Binder design against a GST C-terminal domain-containing protein from Pseudomonadota

Target sequence: MPVNADDRAIVRAMSALIGCDIHPLNNLRVLKRLKKMGHDQSQIDDWARHWITAGFDALETQVTRHGQGFCFGPTATLADCYLTPQLYSARRFGTDLSPYPRLLAVEARASEFEAFKAAHPSAQPDADPE

Starting binder: SDLEEAQKYYKKISSRDGPPTIDELKELLKLLRKVAKEVSEDYYDTDMLIDFFEEDLDEVDDEDEEEEQPFLAHVLSSVNLLLQLLFEAEKRQ

Co-folded model of the target and the binder:
Amino acid sequence: MPVNADDRAIVRAMSALIGCDIHPLNNLRVLKRLKKMGHDQSQIDDWARHWITAGFDALETQVTRHGQGFCFGPTATLADCYLTPQLYSARRFGTDLSPYPRLLAVEARASEFEAFKAAHPSAQPDADPE
Amino acid sequence: SDLEEAQKYYKKISSRDGPPTIDELKELLKLLRKVAKEVSEDYYDTDMLIDFFEEDLDEVDDEDEEEEQPFLAHVLSSVNLLLQLLFEAEKRQ
């Protein structure tokens, strides 16, 4: 999290777009309930995509305004930790992500970091040898 | 430290052949919550993210665990980014 209180509030608001407006409505228990109520997978996927795109529309605007490679600024914050699993979920539901180039760029940045650490553990100063 | 324990456990899971299990991920999340209480001024927001991972894992039935292996692997990858943030927060203390 940023040190500045105004910046922390922005990061918290980005995180809340996912944590309050997307994930609770697309939680696996909610989707399983929709299935038990008789909805087919196409209807459940439409439900999930609806809430994802509503939240991502707002988040894309905020990342455009405040991002410098990550959701907020040039370094990872809690907002990125909320975003990456939500993008996985979005693809699982077949969500069109073409409107969200900034969110996709953040994902690529985070995945690049993870792929580097996974592929080159001995390249890190504190890498754990096998 | 609790952070070193969490990092060591992450490395154990991530270096092992095959995807993580639900139980391994729940244990790792338990360790992360303990670290977050110690190092994060924004613990409440971190705690909510951990809750979301735990809720998703609780909804994976034992009979579905093998089918959900790609999702479990993705959860492990997502947790690594959070580990990095908690490591940075500890350094600022």

All structures and binding effects described here come from computation, and none from measurement.

Step 1. K11R+S77I+L82M changes the starting binder, the first incumbent. K11 and S77 only graze target D128 and E114, respectively, while L82 packs against target C81. The variant ranks worse. R11 reaches target Q124, I77 rests on E114 and M82 stays on C81, but binder L85 loses C81. Crowding there is possible, though no single replacement can be blamed.

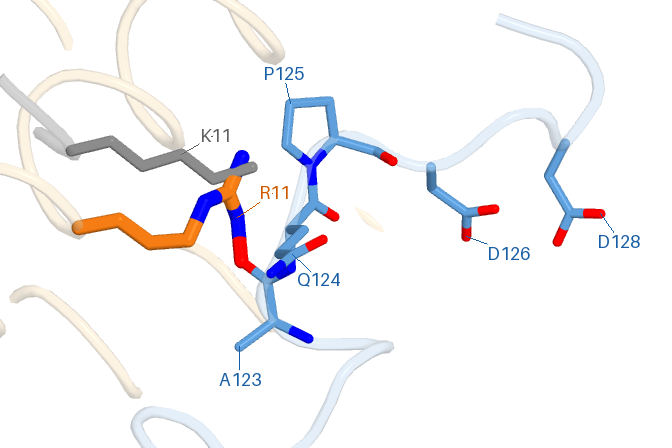
K11R near target Q124 and D128, with the old side chain gray, the new one orange and target residues blue. Dashes in these pictures mark polar contacts in a single prediction; the text goes by what most predictions agree on, which may be fewer bonds.

Step 2. In F52Y+H74Y+N80T, the outgoing F52 touches target G19, H23 and Y82, H74 touches target Y88, and N80 hydrogen-bonds to target E114. The ranking hardly changes. Y52 gains a hydrogen bond to the target Y82 backbone and Y74 adds target T84, while T80 touches E114 without bonding to it. Gains and losses may cancel.

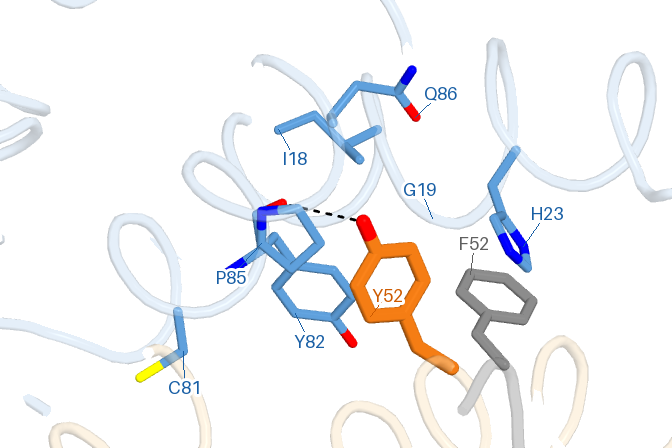
F52Y beside target I18, G19, H23 and Y82.

Step 3. L82W enlarges a helix 4 side chain that lies against target C81. The modelled interaction gets far weaker. W82 still touches C81, but binder F71 loses its packing and backbone hydrogen bond with target Y88. The bulky indole probably disturbs how the helix sits.

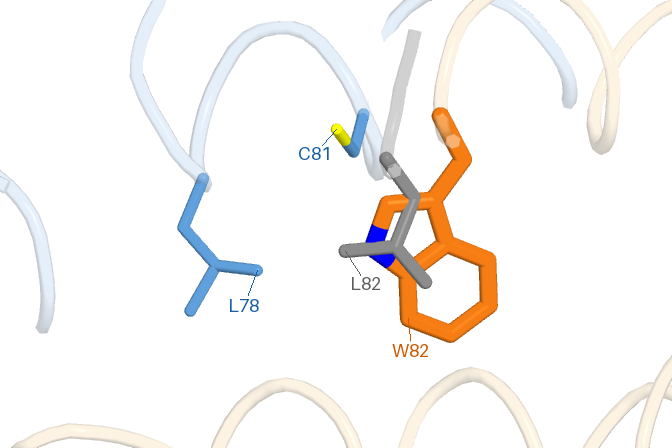
L82W with target L78 and C81.

Step 4. L49F+D56K+H74Y replaces L49, which lies on target C81 and Y82, D56, which hydrogen-bonds to target H23, and H74, next to target Y88. This is predicted to weaken binding. F49 adds target L78, Y74 bonds to target E107, and K56 only packs on H23. Backbone hydrogen bonds involving binder D45 and F71 also disappear, which may outweigh the additions.

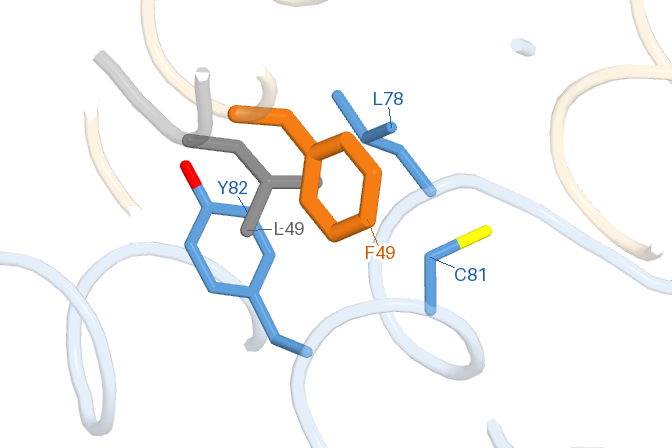
L49F among target L78, C81 and Y82.

Step 5. Q84D puts a short acid where the binder's glutamine leans on target F113. The design ranks about level with the incumbent. D84 gives up F113 for a salt bridge to target K117, apparently an even trade.

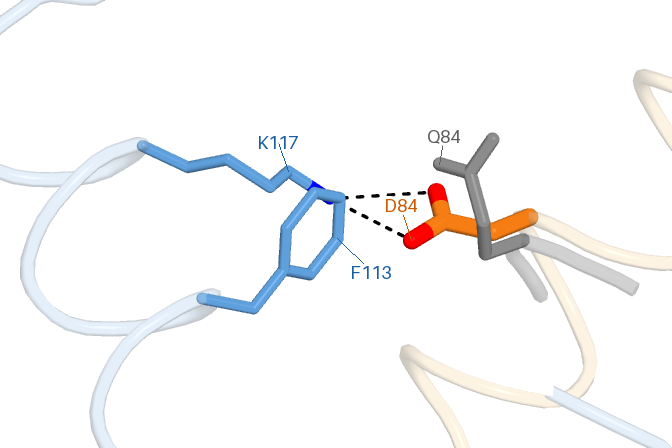
Q84D near target F113 and K117.

Step 6. K11P+S77L alters binder residues that just brush target D128 and E114, respectively. The result ranks worse. L77 packs against E114, P11 has no lasting contact, and the binder shifts, with its F53 leaving target P85. Proline may distort helix 1, or leucine may suit position 77 poorly.

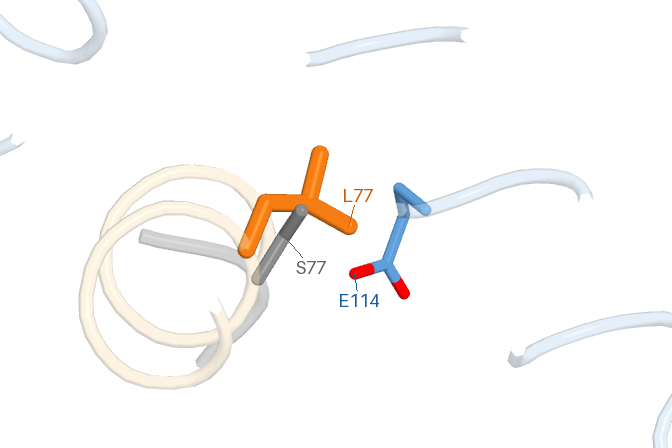
S77L beside target E114.

Step 7. L85I changes the branching of a helix 4 side chain resting on target A76, T77 and C81. The modelled interaction gets stronger. I85 trades C81 for target L78, which binder L49 now reaches too, and binder F52 picks up target I18 and P85. Isoleucine's shape seems to seat the nonpolar surfaces better. This design becomes the incumbent.

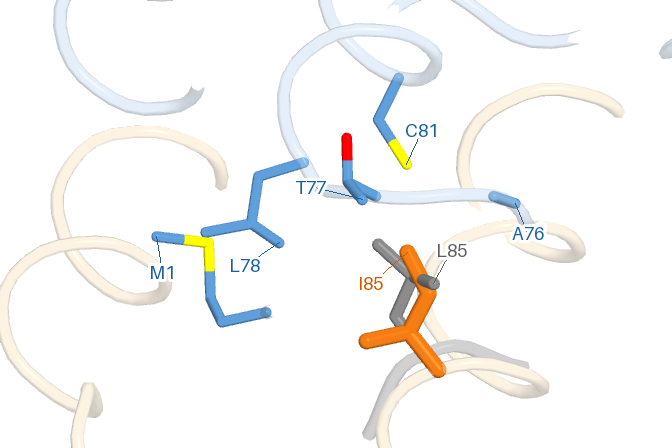
L85I among target A76, T77, L78 and C81.

Step 8. E59R+Q84E replaces E59, which touches target N27 and L28 and bonds to the L28 backbone, and Q84, on target F113. Predicted binding weakens. R59 retains only its L28 packing, E84 stays on F113, and the binder moves, breaking the salt bridge from its E68 to target R92. Since an acid at 84 was tolerated in step 5, the charge reversal near target R29 and R92 is the likelier cause.

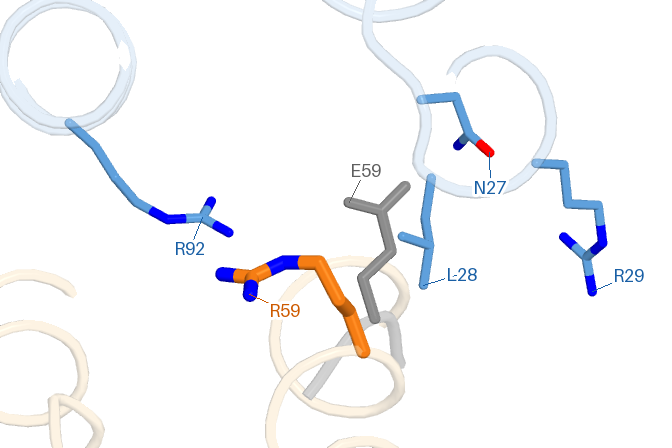
E59R with target N27, L28, R29 and R92.

Step 9. E68Y removes the binder carboxylate paired with target R92. The ranking is essentially unchanged. Y68 packs against target L28 and R92 and hydrogen-bonds to the arginine, while binder E67 takes over the salt bridge, plausibly covering the loss.

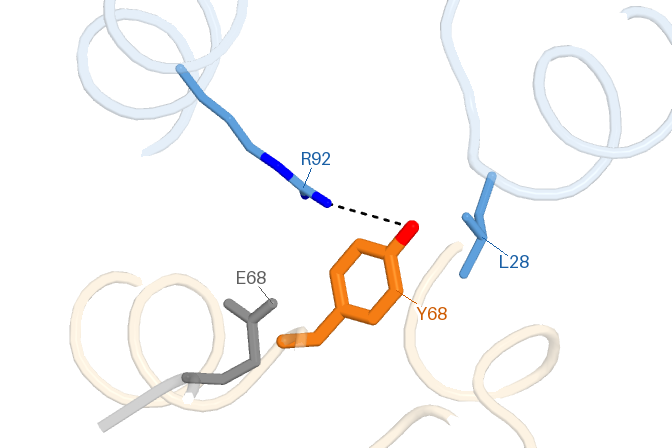
E68Y beside target L28 and R92.

Step 10. S15G+F52Y+S77T involves S15, which has no lasting target contact, F52, on target I18, H23, Y82 and P85, and S77, at the fringe of target E114. The combination is predicted to strengthen binding, and all three replacements enter the incumbent. Y52 hydrogen-bonds to the target Y82 backbone, T77 packs against target A110, and binder S78 engages target C81. G15 makes no steady contact. The added hydroxyl and methyl may both help, but F52Y also appeared in the neutral step 2, and neither is tested alone.

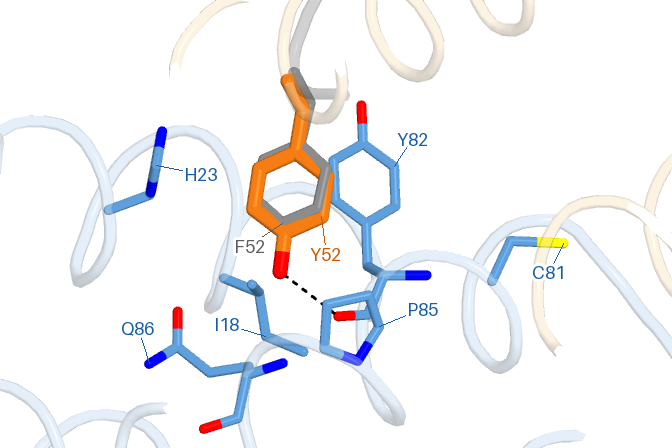
F52Y with target I18, H23, Y82 and P85.

Step 11. Q7E+L81K changes Q7, which skims target Q124, and L81, nestled among target A76, D80, A110 and F113. The variant ranks worse. E7 has no persistent contact, while K81 touches target D80 and E114 and bonds to target T84. The pose moves, and binder T77 and Q84 lose their packing. A charged side chain probably cannot replace leucine in this largely nonpolar spot.

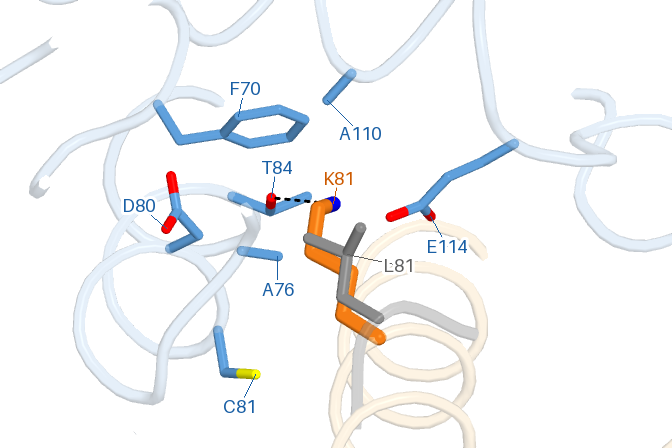
L81K among target A76, D80, T84, A110 and E114.

Step 12. F53D substitutes an acid for the helix 3 ring covering target C81 and P85. The modelled interaction gets much weaker. D53 finds no stable partner, the binder shifts, and its Y52 loses the bond to the target Y82 backbone. This patch appears to need hydrophobic cover, and burying a carboxylate there would be costly.

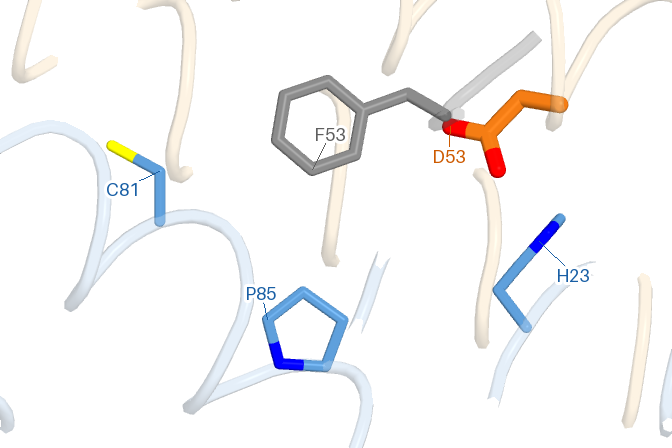
F53D near target H23, C81 and P85.

Step 13. In D62E+H74Y+S78A, the original D62 has no regular target contact, H74 lies on target T84 and Y88, and S78 hydrogen-bonds to T84 and the target C81 backbone. The design ranks worse. E62 remains unengaged, Y74 bonds to target R91 and E107, and A78 packs against C81 and target P85. Losing the serine's hydrogen bonds is a plausible cause, though not an isolated one.

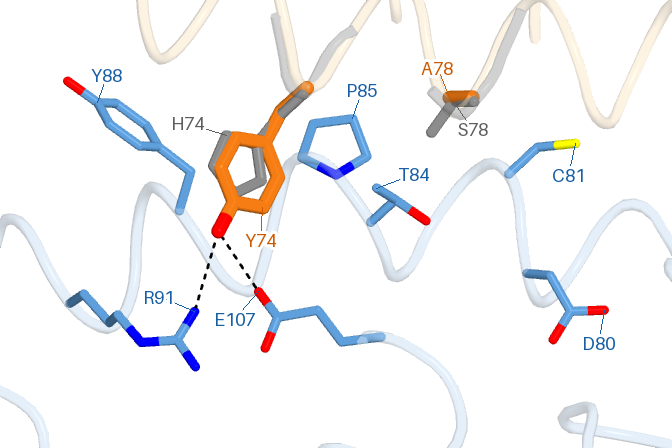
H74Y+S78A with target C81, T84, P85, Y88, R91 and E107.

Step 14. E55R+E68Q+F87M replaces E55, bonded to target H23, E68, paired with target R92, and F87, which has no steady target contact. Binding is predicted to weaken sharply. None of the new side chains holds on to the target. Losing both polar links probably matters, and unlike tyrosine in step 9, glutamine at 68 offers no substitute contact.

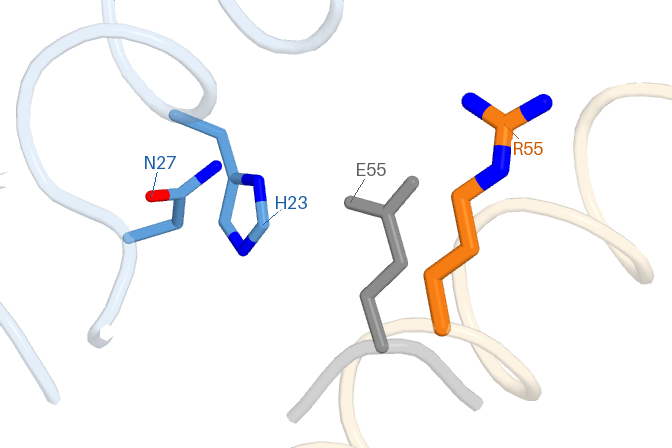
E55R near target H23 and N27.

Step 15. L49G+I85A trims L49, on target C81 and Y82, and I85, on target A76, T77 and L78. The variant ranks far worse. It cannot be placed reliably on the target, so its contacts are unknown. Removing this much nonpolar bulk likely hollows out the interface, and glycine may also loosen helix 3.

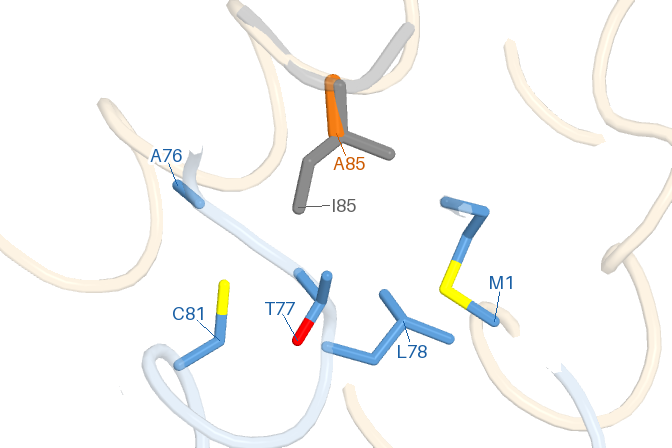
I85A laid onto the earlier design's pose, with target A76, T77, L78 and C81.

Step 16. D56Q+N80T exchanges D56, hydrogen-bonded to target H23, and N80, only loosely touching target F113, E114 and K117. The modelled interaction gets stronger, and the pair joins the incumbent. Q56 packs against H23, and T80 settles onto F113, E114 and K117. Binder H74 and T77 gain hydrogen bonds to target T84 and E114, respectively. A closer fit of helix 4 may explain this, but N80T was also in the neutral step 2, so the credit stays with the pair.

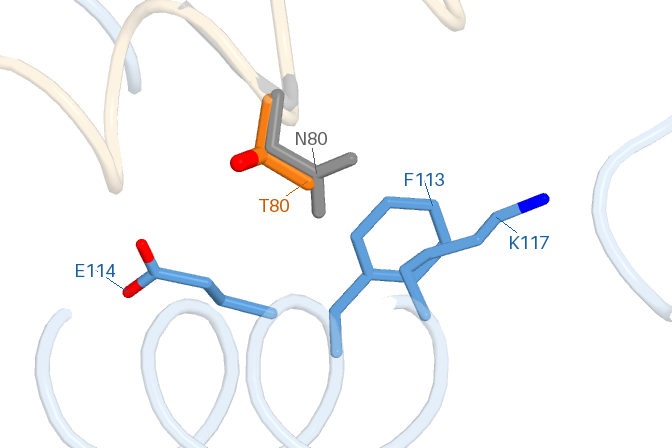
N80T against target F113, E114 and K117.

Step 17. L49V+H74Y changes L49, on target C81 and Y82, and H74, which touches target Y88 and bonds to target T84 and E107. Predicted binding stays about the same, and the incumbent is kept. V49 preserves the leucine's contacts, while Y74 gains a bond to target R91 and loses the one to T84. A smaller aliphatic residue seems adequate at 49, at least in this pairing.

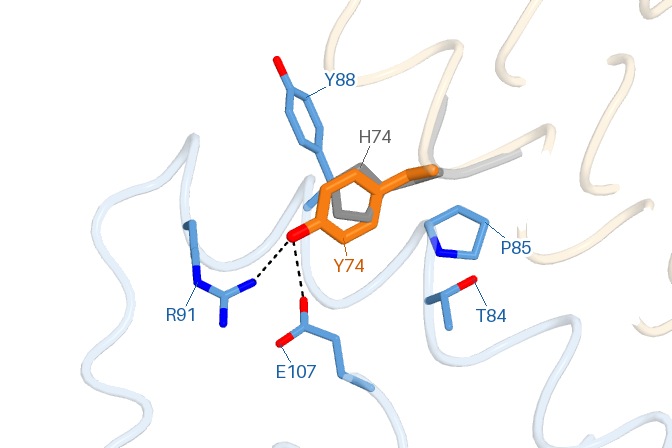
H74Y among target T84, Y88, R91 and E107.

Step 18. E4K+L49R+E59D replaces E4, close to the like-charged target D128, L49, on target C81 and Y82, and E59, which touches target L28 and bonds to its backbone. This ranks far worse, and no dependable binding pose emerges. A long, charged arginine in the hydrophobic site at 49 is the main suspect, though the other replacements may contribute.

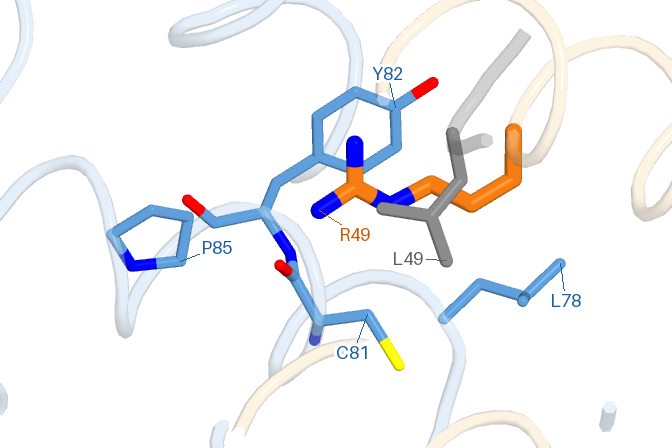
L49R with target L78, C81, Y82 and P85.

The best design is the incumbent from step 16, carrying S15G+F52Y+D56Q+S77T+N80T+L85I. It ranks far better than the start, and its interface is predicted with confidence.

Final binder: SDLEEAQKYYKKISGRDGPPTIDELKELLKLLRKVAKEVSEDYYDTDMLIDYFEEQLDEVDDEDEEEEQPFLAHVLTSVTLLLQILFEAEKRQ

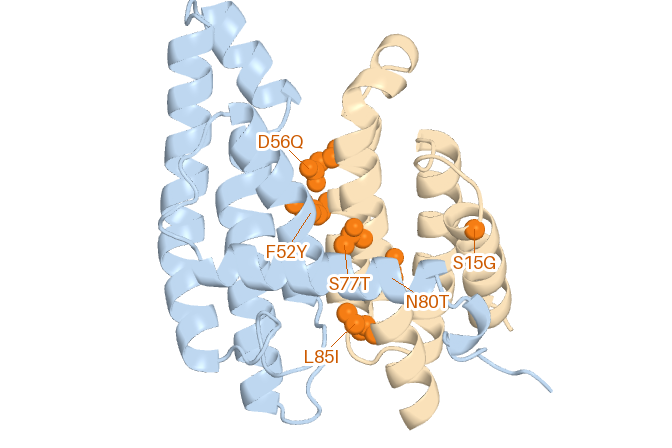
The final complex, with the target pale blue, the binder pale orange and side chains that differ from the start as orange spheres.

The predictions favor a binder that covers the target's A76 to P85 stretch with well-fitted hydrophobic side chains: leucine or valine at binder position 49, phenylalanine at 53, leucine at 81 and 82, and isoleucine at 85. Around that core, the favored binder has Y52 and S78 bonding to the target backbone, T77 and T80 facing target A110 to K117, and E55 and Q56 meeting target H23, although these were only changed in combinations. At the rim, it keeps E59 beside target L28 and an acid within reach of target R92. Binder position 84 tolerates aspartate, while tyrosine at 74 shows no advantage despite its extra contacts. The predictions argue against charges at binder positions 49, 53 and 81, tryptophan at 82, shrinking 49 and 85 together, and probably turning the acids at 55 and 59 into arginines.